Designing a minibinder for an SCP2 domain

A lone tryptophan, flanked by phenylalanines, marks one edge of the binding site on this SCP2 domain-containing protein from Betaproteobacteria. All structures and binding effects here are computational estimates, still awaiting experimental testing.

Target sequence: MRTDESTWRQVLAAMPAGDVEVSEALAVAFVGSDDFKAKSGSAWLWWPGGPGRPARRCDWNGFFPADWGMLMVMSEAALETVCAEGDSCMAGLVRRGKIMPFLLQQRDALEAAGILDFIEALELATPKH

Starting binder sequence: DDFIYIDITLPRKVEDLEKARELAEKLEERLKEAFPGNVGVRVEVEPRGIVARIRKRRGGKSLSLVQIYGIQNEDNVDLVVEFLKIVLAQH

In silico complex, binder last:
Amino acid sequence: MRTDESTWRQVLAAMPAGDVEVSEALAVAFVGSDDFKAKSGSAWLWWPGGPGRPARRCDWNGFFPADWGMLMVMSEAALETVCAEGDSCMAGLVRRGKIMPFLLQQRDALEAAGILDFIEALELATPKH
Amino acid sequence: DDFIYIDITLPRKVEDLEKARELAEKLEERLKEAFPGNVGVRVEVEPRGIVARIRKRRGGKSLSLVQIYGIQNEDNVDLVVEFLKIVLAQH
């Protein structure tokens, strides 16, 4: 029993609003570590570059769609911590290996989608390519 | 020529250097197990992040260049392997 929908919605509601144009939007996809290992379950999508675009759940079948810019694999413990403490703790959770970010697009696409700003907010190294 | 080169950079701090080297060795071992016929694997330790470069030897063209963060333990290594299985299956 991996997905508590209300917990995921609470985490995603805490994400900062995007202010980049939507026409080139790439999603940040959040997947629980159990679903990720199973290659099946839920992906929760957030668009940093989409003004007012609500986070959305989709079924996940173990493949990375072309409109995903970044994947965040979160342990159940990380999800609970972000729910309790807000999104400001995410950088520390990455440093502790409780959240694993994976970049799925090149630097220019990530920048155009507003994802580089998110990477910087997580205190992570900017991709070279 | 189906050679795939996976070039991964782990974060480095003075206190974590030995741990980073151990994780790099484990990651290299796991990648060779997961992709046994076509893998040149290089894992480097750098201060700021992990870059997995996956390329086919054929033509010298990169298949994918991905940045991975948050590798701190063996469970994270396992997730990198599972991630790369998906990436390679899609190419």

The 91-residue binder begins with its fourth strand paired against target Pro101 and Leu103, and its second helix lying across target Phe36, Trp60 and Phe64. Every mutation is in the binder. Each mutant is compared with the reference, the best design so far.

1. Problem: What do Leu65Asn and Ile68Val do in the fourth strand? Solution: The pair is predicted to be neutral, so the reference stays. Asn65 gives up leucine's contacts with target Gln106 and His129, suggesting that these are dispensable. The smaller Val68 still reaches target Phe102.

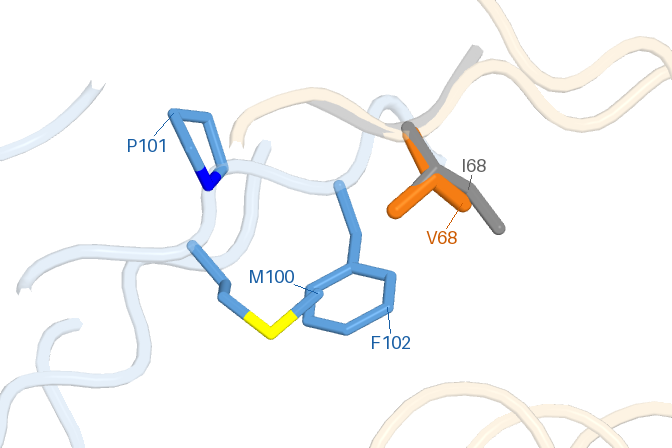
Ile68Val beside target Met100, Pro101 and Phe102, with the old side chain gray, the new one orange and target residues blue. Only one of the repeated predictions is pictured each time, with dashes for its possible hydrogen bonds; the text goes by what most predictions agree on, which may be fewer bonds.

2. Problem: How does Gln72Trp, in a loop, fare with Leu79Arg in the second helix? Solution: This mutant is expected to be a weaker binder. Trp72 loses glutamine's hydrogen bond to the target Arg95 backbone. Arg79 loses contact with target Lys37, perhaps through charge repulsion, while binder Phe83 and Ile86 lose target Phe36.

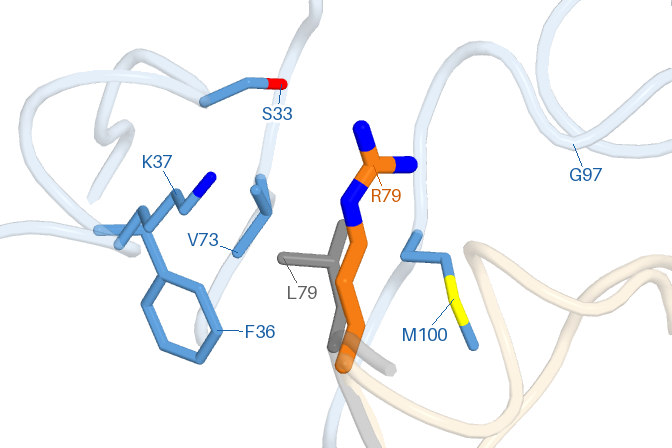
Leu79Arg near target Phe36, Lys37 and Met100.

3. Problem: What follows from Leu65Ile and Gln67Asp in the fourth strand? Solution: Predicted binding is about the same, and neither is kept. Ile65 retains target His129 but loses Gln106. Asp67 adds target Pro127 and preserves the backbone pairing with Leu103, a bond that needs no particular side chain.

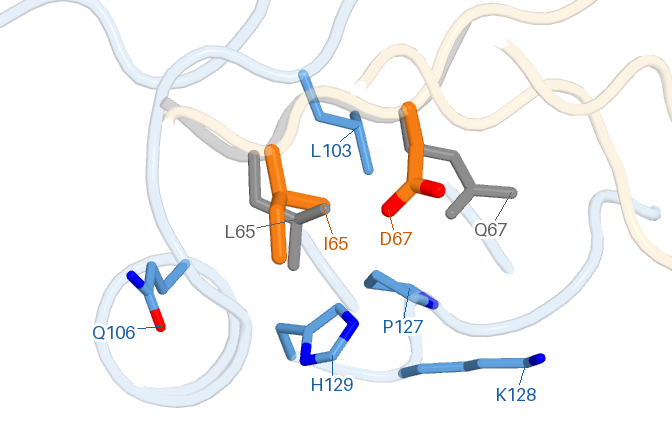
Gln67Asp and Leu65Ile near target Leu103, Pro127 and His129.

4. Problem: What about Ile6Arg in the first strand, with Gly70His in a loop? Solution: The pair is predicted to be beneficial and becomes the reference. Arg6 makes no steady contact, and His70 only grazes target Met100, where glycine lay close to several residues. The binder shifts: its Gln67 and Ile68 lose target Leu103 and Phe102, while its Leu79 gains target Val73 and its Val80 gains Phe102. Histidine's bulk may prompt this repositioning, but the two effects cannot be separated.

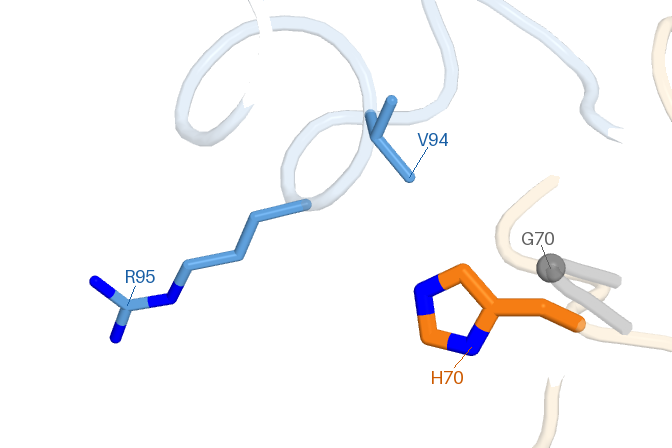
Gly70His near target Val94 and Arg95, with the old binder laid onto the new pose.

5. Problem: How do Asp2Leu in the first strand and Tyr69Phe in the fourth compare? Solution: A stronger binder is expected, and both carry forward into the new reference. Position 2 stays out of contact. Tyr69 has no steady partner in the shifted pose, whereas Phe69 rests against target Phe102, a nonpolar setting that may suit a ring without a hydroxyl. Binder Arg6 now lies along target Leu103 and Leu104 and hydrogen-bonds to the Leu104 backbone.

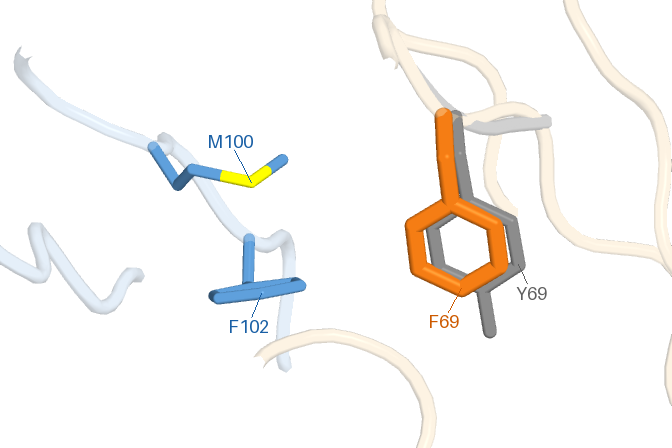
Tyr69Phe beside target Met100 and Phe102.

6. Problem: What happens with Leu79Ala and Ile86Tyr in the second helix? Solution: The predicted effect is deleterious. Leucine covers target Phe36, Lys37, Val73 and Met100, while alanine hardly reaches the surface. Tyr86 keeps isoleucine's partners and adds a hydrogen bond to the target Phe36 backbone, but binder Phe83 loses Phe36. Lost packing may outweigh the new bond.

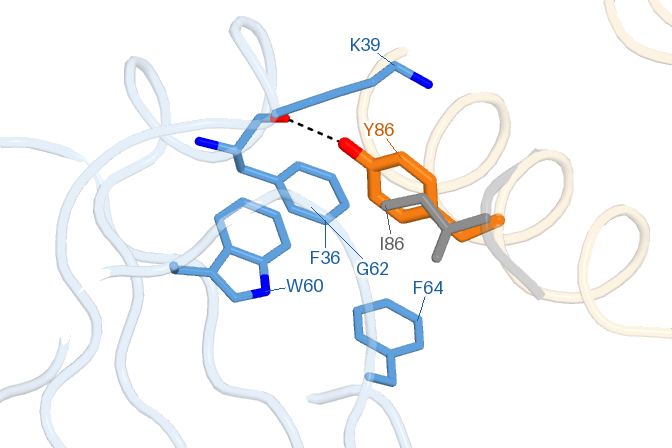
Ile86Tyr among target Phe36, Lys39, Trp60 and Phe64.

7. Problem: Where do Thr9Leu, in a loop, and Phe83Met, in the second helix, lead? Solution: Weaker binding is expected. Leu9 preserves the backbone bond to target Ala125 and the contact with Pro127. Phe83 sits among target Phe36, Phe64, Phe102 and Leu104. Flexible methionine misses Leu104, so it may fill this hydrophobic pocket less well.

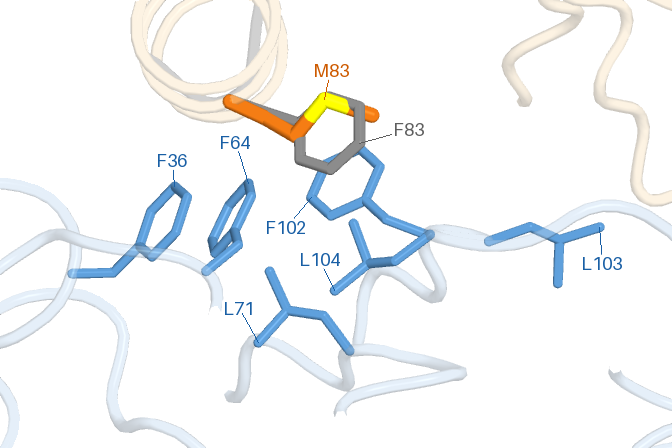
Phe83Met among target Phe36, Phe64, Phe102 and Leu104.

8. Problem: What of Leu10Phe in a loop, with Gln67Leu in the fourth strand? Solution: Together they are predicted to be deleterious. Phe10 extends leucine's contact with target Leu124 to Val94 and Arg95. Gln67 hydrogen-bonds to the target Leu103 backbone in this reference, and nonpolar Leu67 loses that link, a possible cost even though binder Arg6 picks up a similar bond.

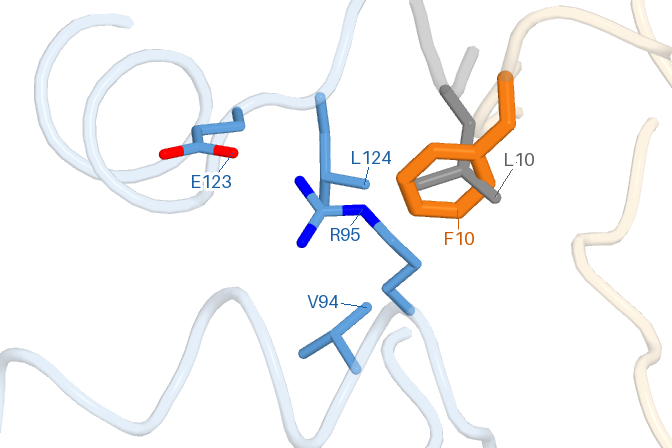
Leu10Phe near target Val94, Arg95 and Leu124.

9. Problem: How does the binder respond to Arg6Asp and Leu10Gly? Solution: It is expected to bind more weakly. Short, acidic Asp6 touches target Leu103 but loses both the packing and the hydrogen bond at Leu104. Gly10 trades side-chain packing on target Leu124 for a backbone bond, and may loosen its loop.

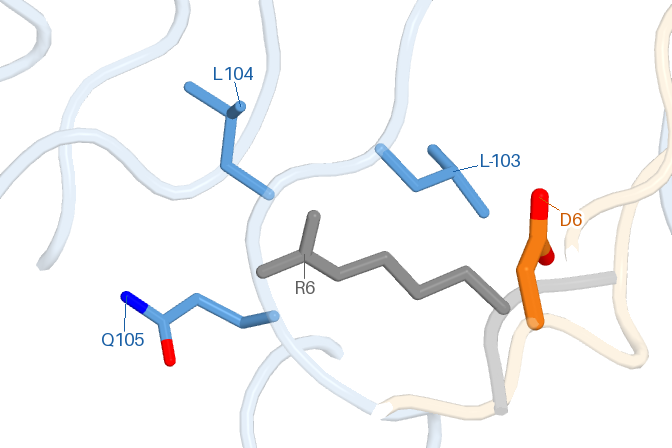
Arg6Asp beside target Leu103 and Leu104.

10. Problem: What if Leu10Phe accompanies Phe83Tyr? Solution: This combination is predicted to be deleterious. Phe10 again reaches target Val94 and Arg95. Tyr83 bonds to the target Leu103 backbone but loses Leu104, while binder Arg6 and Gln67 lose their Leu103 contacts. The hydroxyl may disturb a pocket suited to a plain ring.

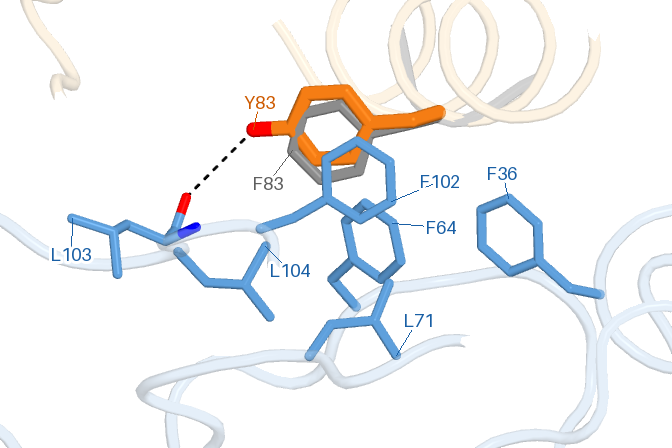
Phe83Tyr near target Phe102, Leu103 and Leu104.

11. Problem: What do Leu10Val and Ile86Trp bring? Solution: The mutant is expected to be a weaker binder. Val10 only brushes target Leu124. Trp86 leaves target Phe36, Lys39 and Trp60, keeping Phe64 and adding Phe63. Binder Phe83 and Val87 also lose contacts, suggesting that the large ring unsettles the helix.

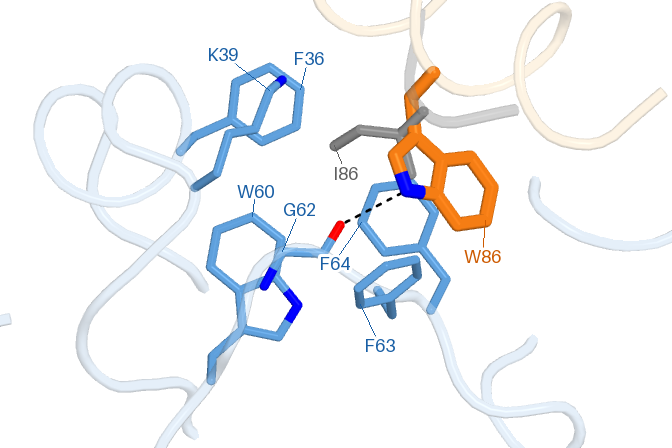
Ile86Trp near target Trp60, Phe63 and Phe64.

12. Problem: How does Leu10Tyr fare with Val87Met in the second helix? Solution: The prediction is deleterious. Tyr10 touches target Val94 and Arg95 as well as Leu124, and Met87 keeps valine's contact with target Phe64. The contacts do not explain this result.

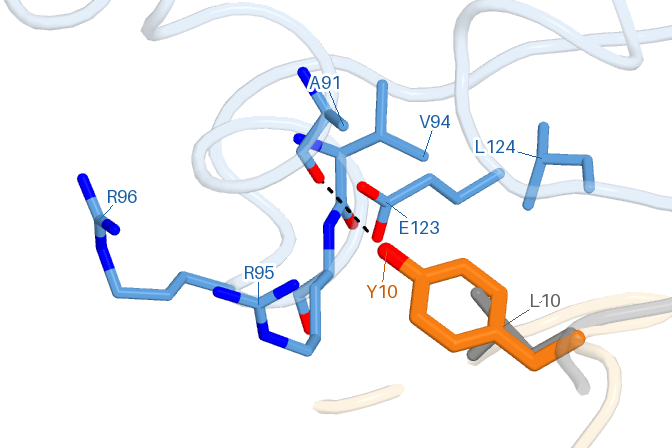
Leu10Tyr near target Val94, Arg95 and Leu124.

13. Problem: What results from Arg6Phe, with Leu63Ser in the fourth strand? Solution: A much weaker binder is expected. Phe6 keeps target Leu103 but loses Leu104, and its ring cannot donate arginine's hydrogen bond. Binder Ile8 also loses target Pro101. Position 63 has no steady contact either way, so any effect of serine is probably indirect.

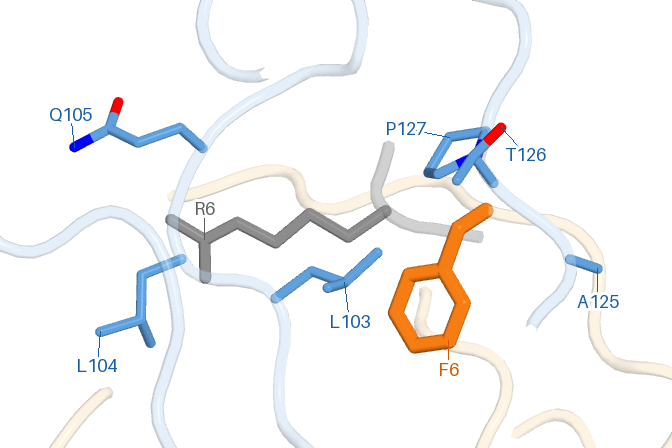
Arg6Phe beside target Leu103 and Leu104.

14. Problem: What do Asp75Glu and Gln90Tyr do in the second helix? Solution: They are predicted to be deleterious as a pair. The longer Glu75 gains a salt bridge with target Lys37, and Tyr90 keeps glutamine's contacts with target Phe63 and Phe64. Binder Gln67 loses its hydrogen bond and binder Arg12 approaches the like-charged target Arg95, but the cause remains unclear.

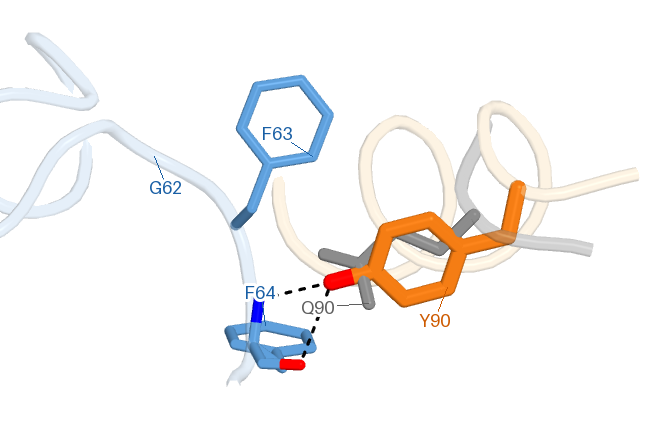
Gln90Tyr beside target Phe63 and Phe64.

15. Problem: What is the effect of Arg6Leu with Phe83Leu? Solution: It is predicted to be strongly deleterious. Leu6 has no steady contact, Leu83 falls short of target Leu104, and binder Val80 loses target Phe102. Both mutated positions thus release Leu104, which may account for the size of the drop.

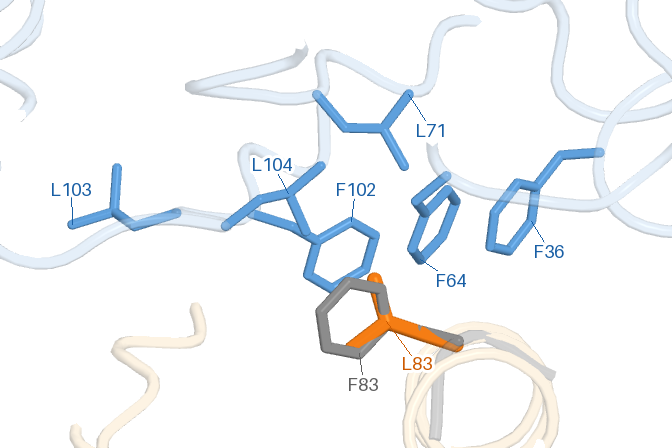
Phe83Leu among target Phe36, Phe64, Phe102 and Leu104.

16. Problem: How does Arg6Ala fare with Ile8Phe in the adjoining loop? Solution: Binding is expected to weaken. Ala6 retains only target Leu103. Phe8 keeps target Leu103 and Leu124 but exchanges Pro101 for Ile119. The ring may displace the loop, since binder Thr9 loses its backbone bond to target Ala125 and binder Leu10 loses Leu124.

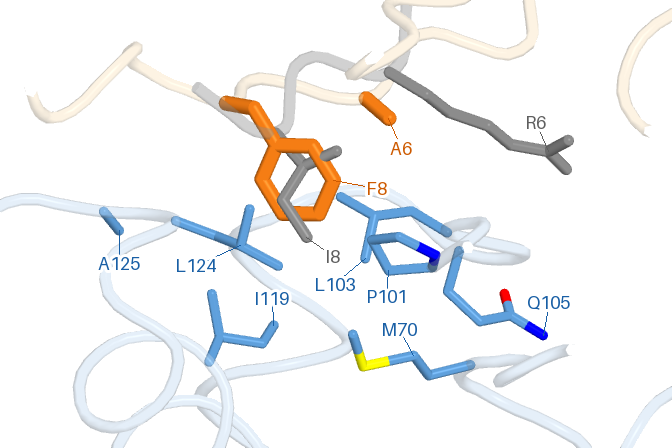
Ile8Phe and Arg6Ala near target Pro101, Leu103, Ile119 and Leu124.

17. Problem: What comes of Arg6Asn with Leu79Tyr? Solution: These mutations are predicted to be deleterious together. Asn6 is polar but apparently too short to reach target Leu104. Tyr79 adds target Ser33 and Phe102 to leucine's partners, yet binder Phe83 and Ile86 lose target Phe36, so its wider reach may cost its neighbours.

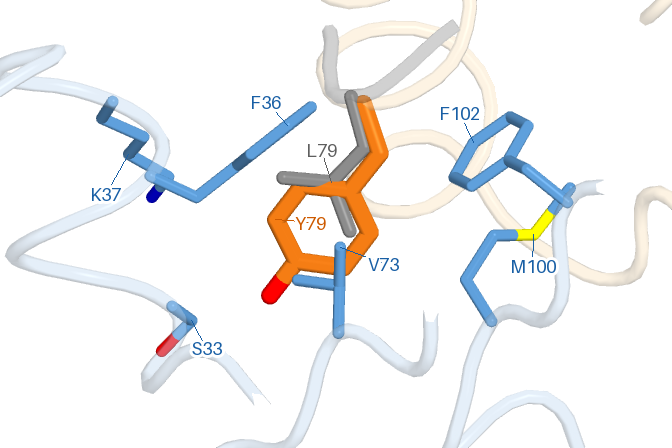
Leu79Tyr near target Ser33, Phe36 and Phe102.

The best design is mutant 5, which carries Asp2Leu, Ile6Arg, Tyr69Phe and Gly70His. It is expected to be a much stronger binder than the starting design.

Final binder sequence: DLFIYRDITLPRKVEDLEKARELAEKLEERLKEAFPGNVGVRVEVEPRGIVARIRKRRGGKSLSLVQIFHIQNEDNVDLVVEFLKIVLAQH

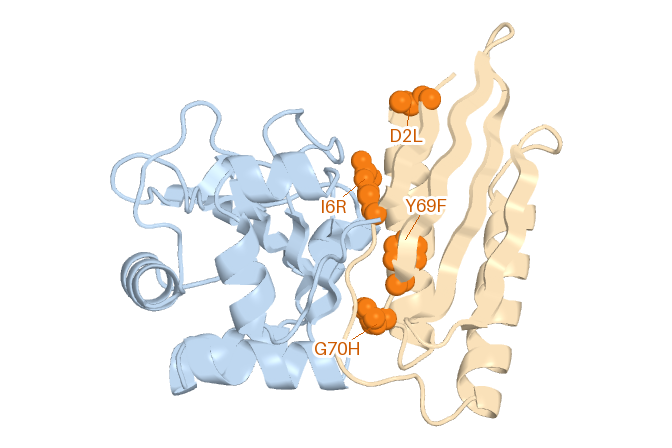
The final complex, with the target pale blue, the binder pale orange and side chains that differ from the start as orange spheres.

What does this target want? Because the mutations come in pairs, preferences at single positions are inferences. The predictions favor a closely fitted hydrophobic helix face: binder Leu79 on target Phe36, Val73 and Met100, binder Phe83 in the pocket of target Phe36, Phe64, Phe102 and Leu104, and binder Ile86 beside target Trp60. Binder Phe69 and Val80 add nonpolar cover for target Phe102.

Beside this core, the predictions favor a long hydrogen-bond donor, binder Arg6, reaching target Leu104, whose contact every replacement loses. In the next loop they favor aliphatic Ile8 and Leu10 against target Leu124, with the Thr9 backbone bonded to target Ala125. Binder Gln67, Asn76 and Gln90 supply further bonds to the target backbone, and binder Glu82 pairs with target Lys39.

The predictions argue against replacing binder Arg6 or Phe83, putting larger rings at binder positions 8, 10, 79 or 86, shrinking Leu10 or Leu79, and placing a positive charge at 79. Above all, they favor keeping target Phe36 and Leu104 covered over adding contacts at the rim.